Student: The target is a DUF4936 family protein from Burkholderiales, with this sequence: MRDLFIYYRIEVASAPFALAAAQAMQHRLREKHPQLAVRLLRRPDEPASSTTPTTLQTWMETYSLTGTGITPELQAEIEQAASELKAYIVGERHTEIFVPCAS

The starting binder is a nanobody, with this one: QVQLVESGGGMVQPGGSLRLSCAASGFTESVIGESWVRRAPGKGPEWVSTIFASDGSTYYADSVKGRFTISRDNAKNTLYLQMNSLKPEDTALYYCARATRGRGRTRPSYHWGQGTQVTVSS

A model of the two together, with the target as the first chain:
Amino acid sequence: MRDLFIYYRIEVASAPFALAAAQAMQHRLREKHPQLAVRLLRRPDEPASSTTPTTLQTWMETYSLTGTGITPELQAEIEQAASELKAYIVGERHTEIFVPCAS
Amino acid sequence: QVQLVESGGGMVQPGGSLRLSCAASGFTESVIGESWVRRAPGKGPEWVSTIFASDGSTYYADSVKGRFTISRDNAKNTLYLQMNSLKPEDTALYYCARATRGRGRTRPSYHWGQGTQVTVSS
């Protein structure tokens, strides 16, 4: 059963707008696929003692679906739904596919 | 020179209401959207709400849904946040932010105000 893990960088200044776009995207996906499980996460902030001021955050979207898992067709739908969110992403939107070690 | 100035903060008892304003001046680029973000004592920034200019769609953090309403008055170039049923955990410095895009540019520019304090206590 395939799960998707999608991560990218977001500028701190754009975060309120990126968050609204990501939530709108995930809300629409769940309306079409009510059993789709979604999460939106970020890496914890850097320690205050960092010598380099950070203007970037790392965000992760997760997608899972009981039964079929995330099919290639659903994965393509997720990527298409991300079109507005991509305007806020710095660099590449990275996709990783994982399956359970034991099924 | 672009500027965002928040106002309308103050002290209020739990269950009370406040309306925040964010007056914008000096902007010439197209507005993509506007947001409210708050910063509670000892905590990092927390997104509150966003309104997009293209279709007027609005989005809220779960912690404020049903209690807060974001809106714009285009004629006054002013963003509002109506805050009802206020709770002590709403105590924070509230900032407005604006995302704009220049003609022919793909990446937005982001602008922030200085904040207005909201304090909810008995």

Where do they meet?

Tutor: Mostly along a target helix bearing P16, F17 and A20. Numbering runs sequentially along each chain, without an antibody scheme. The binder's S35, A97, A99 and Y110 surround target F17, while its T50, F52 and Y59 gather over target A20. Framework residues V37, W47 and W112 cover target P16. Structures and outcomes alike are computed rather than measured, with each effect on binding judged from a structure prediction model's assessment of the interface.

Student: Each round makes substitutions in the best binder so far, the incumbent. What comes of R105→S with Y110→F, both in CDR3?

Tutor: R105 has no stable partner, while Y110 lies against target A13, S14, F17 and Y88. The pair brings a predicted loss. The variant cannot be placed reliably on the target, and the two effects cannot be separated.

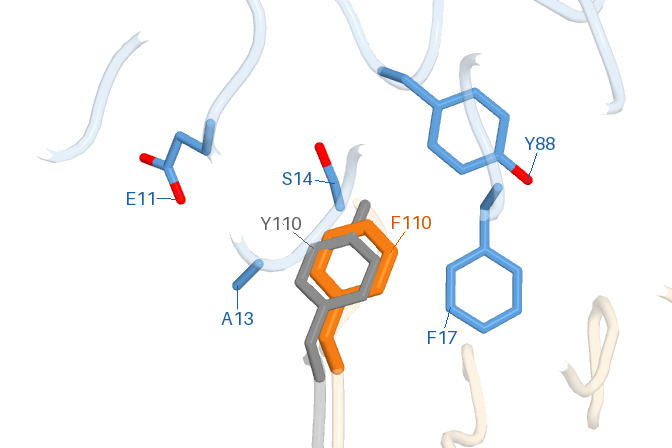
Y110→F near target A13, S14, F17 and Y88, with the old side chain gray, the new one orange and target residues blue. The close-ups each come from a single predicted structure, whose polar contacts are dashed; the text counts only contacts that most of the models share.

Student: What about S54→R in CDR2?

Tutor: S54 makes no lasting contact with the target. This is a predicted gain, and the variant becomes the incumbent. R54 forms a salt bridge with target E84, so arginine probably helps by supplying the reach and positive charge that serine lacks.

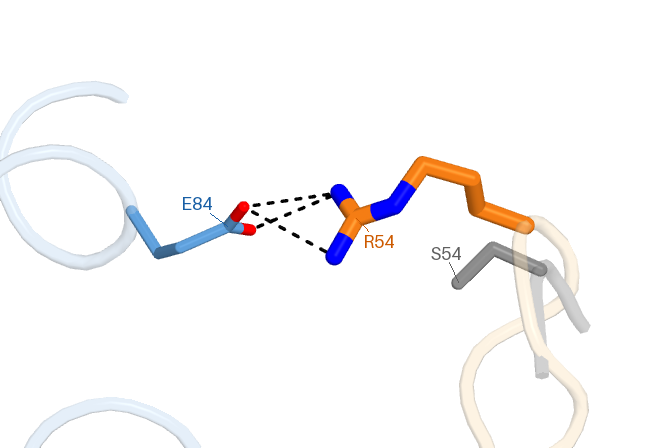
S54→R beside target E84.

Student: And R101→D in CDR3?

Tutor: R101 only grazes target A87. The predicted loss is large, so arginine stays. No convincing pose emerges, and so faint a contact does not explain why. Reversing the charge might disturb the loop or repel acidic target residues.

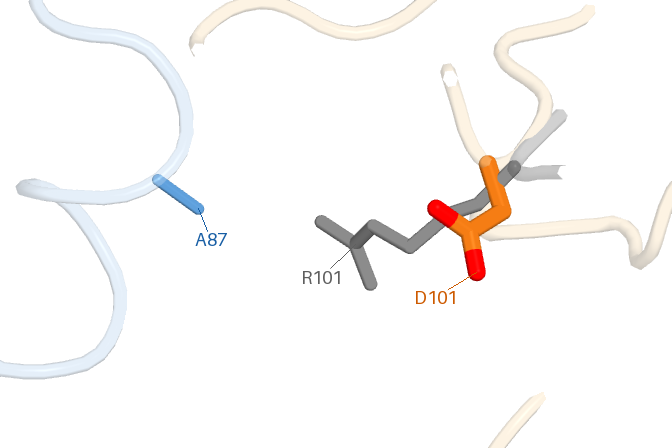
R101→D near target A87, with the variant laid onto the earlier design's pose.

Student: Further along that loop, how does R107→A fare?

Tutor: In the incumbent, R107 makes a salt bridge with target E11 and a hydrogen bond to the backbone of target I89. A large predicted loss follows, with no dependable pose. Alanine's methyl group can make neither interaction, which suggests that the loop loses an anchor.

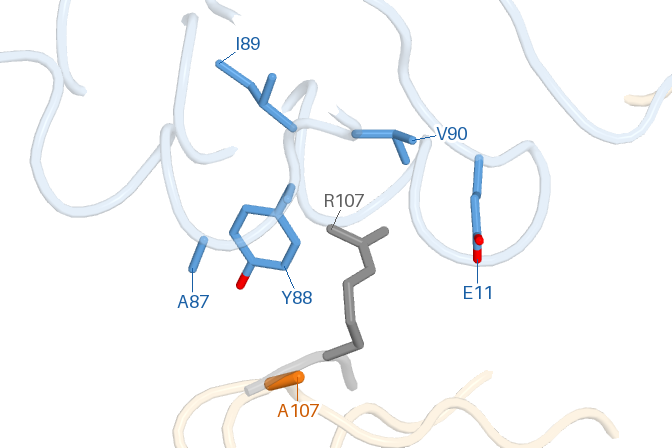
R107→A with target E11, I89 and their neighbours.

Student: Suppose I32→L in CDR1 comes with T50→Y in CDR2?

Tutor: I32 brushes target Y88. T50 hydrogen-bonds to the backbone of target P16 and rests against F17 and A20. Together they give a large predicted loss, and the binder's placement becomes uncertain. Tyrosine may crowd the helix, but this round alone cannot assign blame.

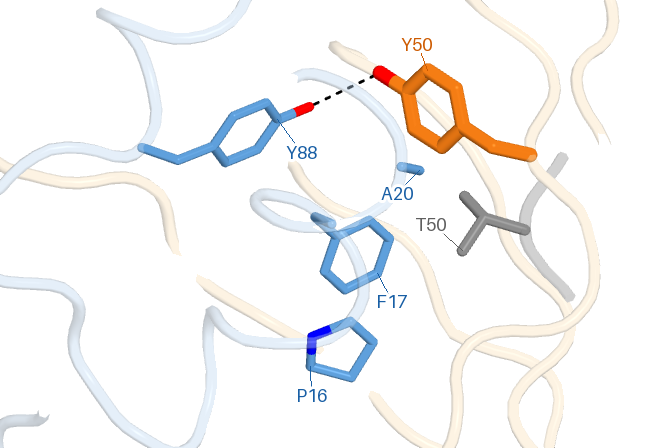
T50→Y among target P16, F17, A20 and Y88.

Student: What if T50→Y is paired with R107→A?

Tutor: T50 sits on target P16, F17 and A20, and R107 holds target E11 and I89. Again the predicted loss is large, and no pose is trustworthy. R107→A is already costly alone, so this says little about the tyrosine.

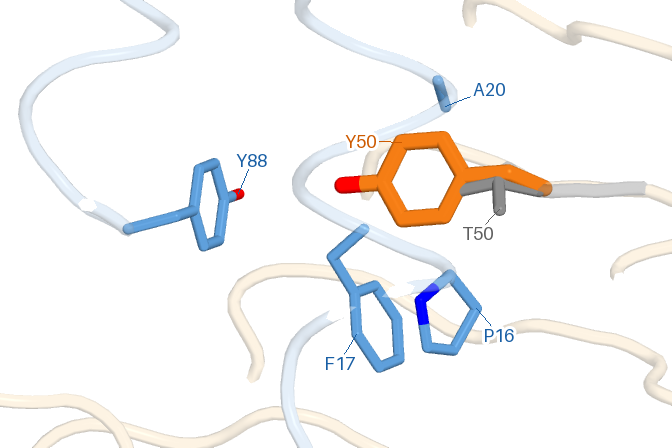
T50→Y near target P16, F17 and A20, with the variant superimposed on the earlier design's pose.

Student: Then what does T50→Y do by itself?

Tutor: It replaces the same threonine, with its backbone bond to target P16 and its packing on F17 and A20. That suffices for a large predicted loss. The new contacts are uncertain, but a bulky aromatic ring probably cannot fit where the binder lies so close to the helix.

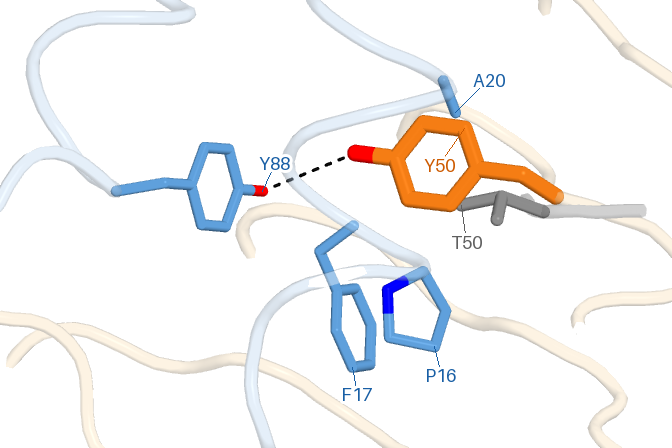
T50→Y alone, facing target P16, F17 and A20.

Student: And I32→L by itself?

Tutor: I32 has just its glancing contact with target Y88. The prediction is essentially unchanged, and the incumbent stays. L32 has no consistent partner, so this peripheral position seems indifferent to which of the two hydrophobic isomers it holds.

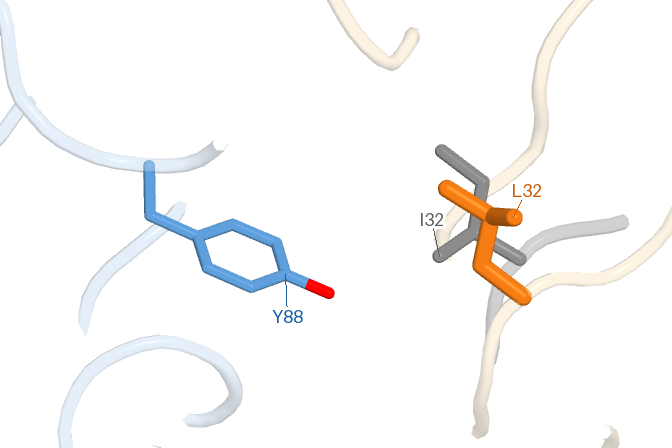
I32→L near target Y88.

Student: How does R107→H turn out?

Tutor: The arginine links to target E11 and the I89 backbone. Histidine produces a large predicted loss and leaves the pose unresolved. Being shorter and mostly uncharged at neutral pH, it is probably a poor stand-in for the salt bridge.

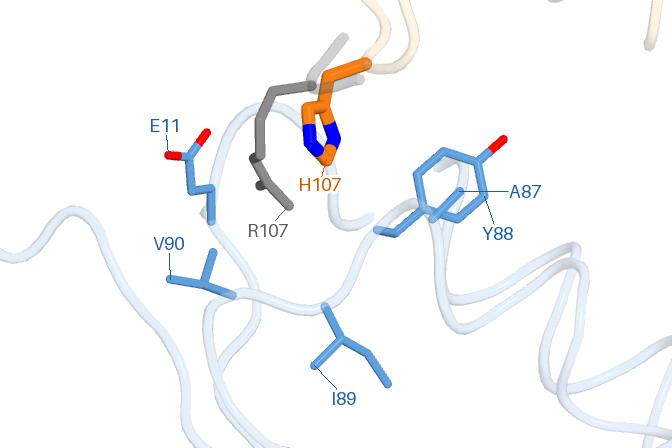
R107→H with target E11, I89 and V90.

Student: What happens with S35→G in CDR1 plus F52→V in CDR2?

Tutor: S35 touches target P16 and F17, and F52 covers target A20. The result is a large predicted loss, without a clear bound arrangement. Both substitutions remove packing material, and glycine may loosen the backbone, but either could be responsible.

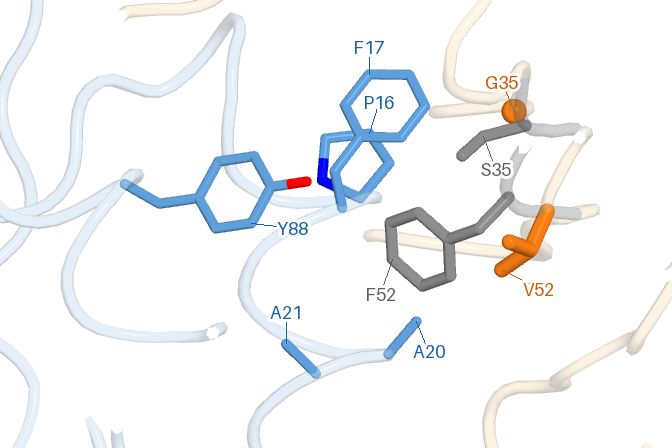
F52→V and S35→G around target P16, F17, A20 and A21.

Student: And S35→F?

Tutor: The small serine is tucked against target P16 and F17. Here too comes a large predicted loss. With no reliable pose to inspect, I can only infer that phenylalanine competes for the space that target F17 occupies.

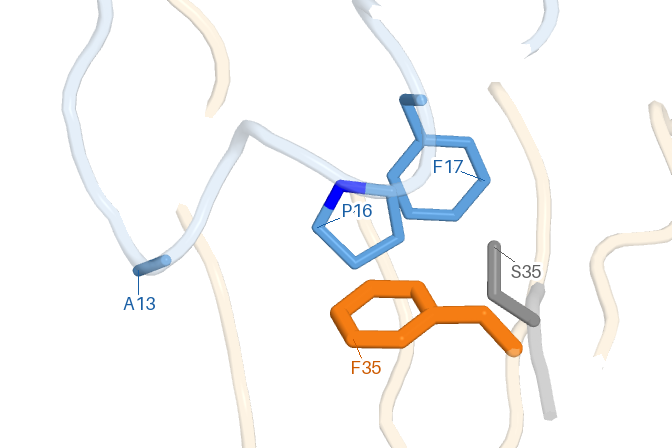
S35→F beside target A13, P16 and F17.

Student: What of S30→I in CDR1 together with R54→S?

Tutor: S30 has no regular target contact, whereas R54 pairs with target E84. This round is a predicted loss. Neither I30 nor S54 engages the target steadily. The missing salt bridge is the likely cause, since R54→S undoes the earlier gain, though S30→I may contribute.

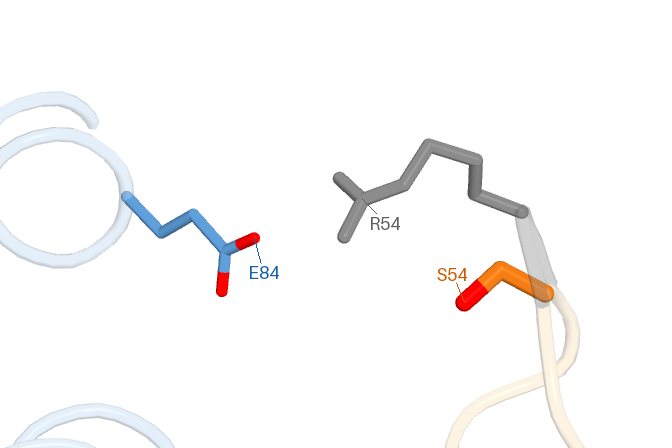
R54→S beside target E84.

Student: How about I32→L with Y110→V?

Tutor: I32 skims target Y88, and Y110 leans on target A13, S14 and F17. The pair yields a predicted gain, and both join R54 in the new incumbent. L32 still skims Y88, while V110 keeps S14 and F17. Elsewhere, binder P108 picks up target A87, although binder T50 loses its backbone bond and Y59 its contact with target A20. Since I32→L alone is neutral, valine probably drives the gain, perhaps because its compact hydrophobic side chain lets CDR3 settle differently.

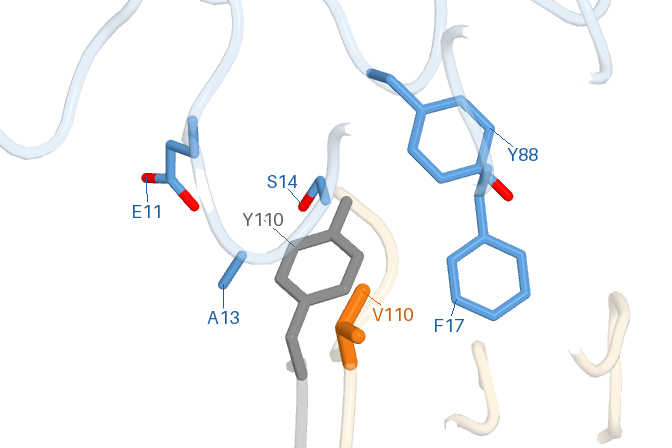
Y110→V near target A13, S14 and F17.

Student: What do P108→W and V110→Q do in CDR3?

Tutor: P108 rests on target A87 and Y88, and V110 on target S14 and F17. They cause a large predicted loss, with no credible placement. Tryptophan may be too bulky, or glutamine too polar beside F17; the round cannot distinguish these.

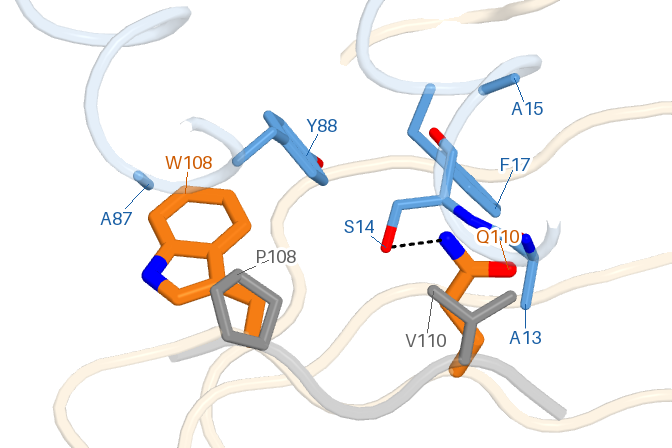
V110→Q and P108→W with target S14, F17, A87 and Y88.

Student: And P108→N alone?

Tutor: The proline ring lies against target A87 and Y88. Replacing it gives a predicted loss. N108 retains only a faint touch on A87, so proline's nonpolar surface, its restraint on the loop, or both appear useful.

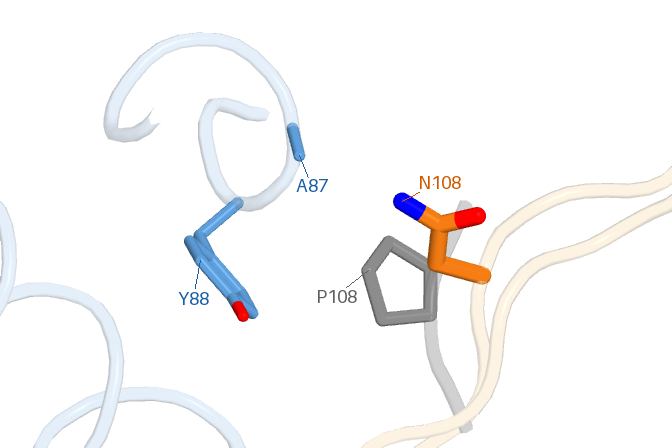
P108→N next to target A87 and Y88.

Student: Back in CDR2, what does Y59→V bring?

Tutor: Y59 now contacts only target A24. Valine brings a predicted gain and is carried forward. V59 reaches both A20 and A24, and binder F52 also gains A24. Alanines barely protrude from a helix, so a shorter hydrophobic side chain plausibly lets the surfaces fit more closely.

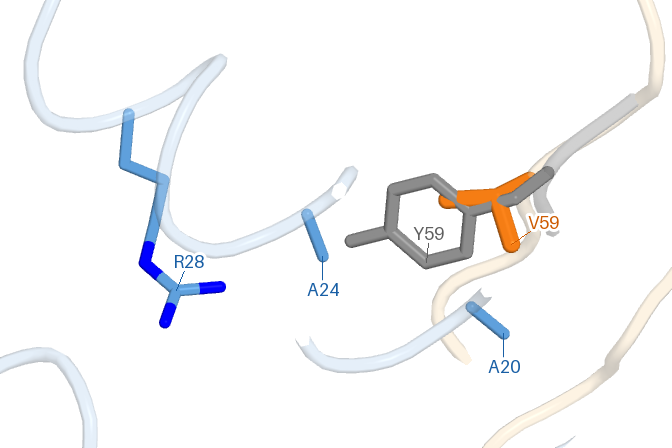
Y59→V facing target A20, A24 and R28.

Student: How does R107→A fare on this incumbent?

Tutor: Here R107 bridges to target E11 and lies against V90. It is a predicted loss, though milder than before. A107 just brushes target A87, and binder F52 loses target A24. The salt bridge still seems valuable, while better packing elsewhere may now help preserve a pose.

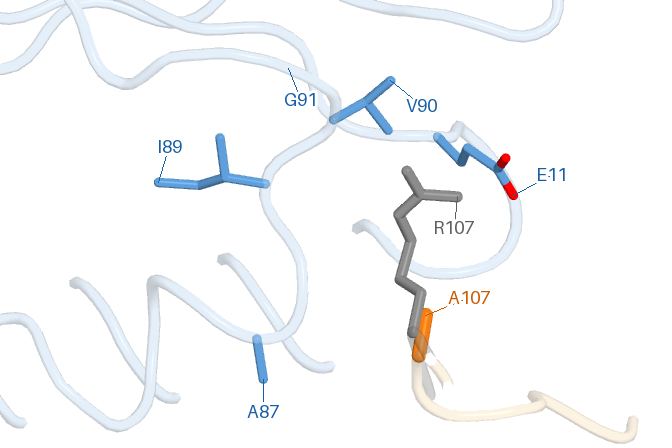
R107→A near target E11, A87 and V90.

Student: And T50→Y with R107→A in this setting?

Tutor: T50 now touches only target A20, and R107 has target E11 and V90. The combination suffers a large predicted loss and has no settled pose. It fares worse than R107→A alone, which points to an added cost from tyrosine. With T50's backbone bond already gone, bulk is the likelier reason.

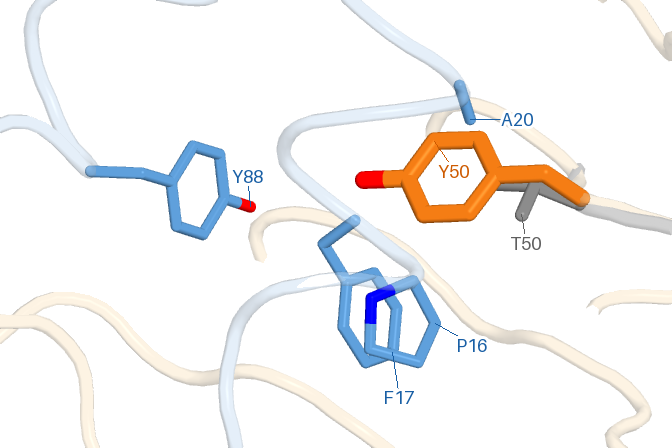
T50→Y by target P16, F17 and A20, with the variant overlaid on the earlier design's pose.

Student: What about E29→D in CDR1 with T50→Y?

Tutor: E29 has no persistent partner, and T50 meets target A20. The outcome is a large predicted loss. D29 remains unengaged, but the pose shifts. Y50 contacts target F17, A20, A21 and A24 and hydrogen-bonds to E84, while binder K65 forms a salt bridge with target E31. Meanwhile binder V37 and W47 lose target P16, and F52 loses A20. Tyrosine apparently makes room by displacing the binder, and the new contacts do not seem to repay the lost central packing.

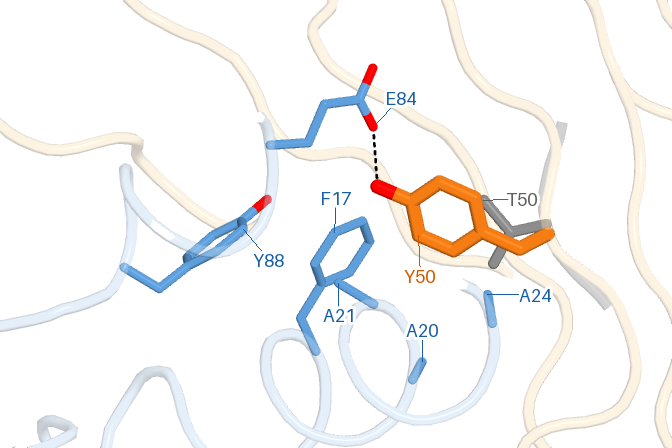
T50→Y with target F17, A20, A21, A24 and E84, the old binder laid onto the new pose.

Student: Which design is best overall?

Tutor: The incumbent carrying I32→L, S54→R, Y59→V and Y110→V. It is a large predicted gain over the start, with moderate confidence in its modelled interface. Its sequence is: QVQLVESGGGMVQPGGSLRLSCAASGFTESVLGESWVRRAPGKGPEWVSTIFARDGSTVYADSVKGRFTISRDNAKNTLYLQMNSLKPEDTALYYCARATRGRGRTRPSVHWGQGTQVTVSS

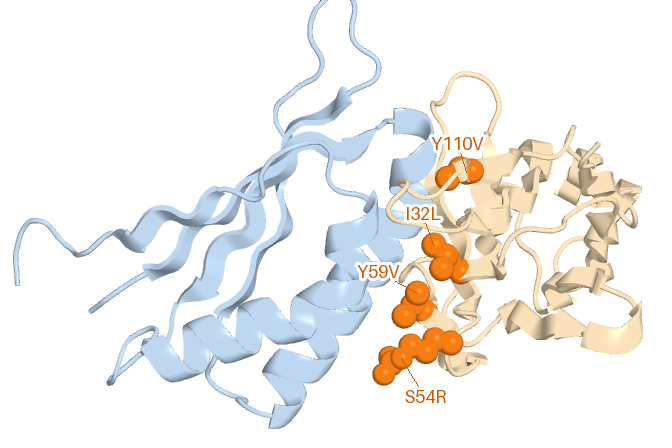
The final complex, with the target pale blue, the binder pale orange and side chains that differ from the start as orange spheres.

Student: So what does this target want from a binder?

Tutor: The predictions favor a close, largely hydrophobic fit along the helix. Binder V37, W47 and W112 cover target P16, the small S35, A97 and A99 accommodate target F17, and F52 lies over target A20, A21 and A24. Compact side chains suit this face, with threonine preferred to tyrosine at binder position 50, and valine preferred at 59 and probably 110.

Around that core, they favor long, positive side chains, R54 for target E84 and R107 for target E11, along with P108 against target A87 and Y88. They disfavor aromatic bulk at binder positions 35 and 50, aspartate at 101, and giving up the proline or either salt bridge. Added contacts look worthwhile only when the central packing survives.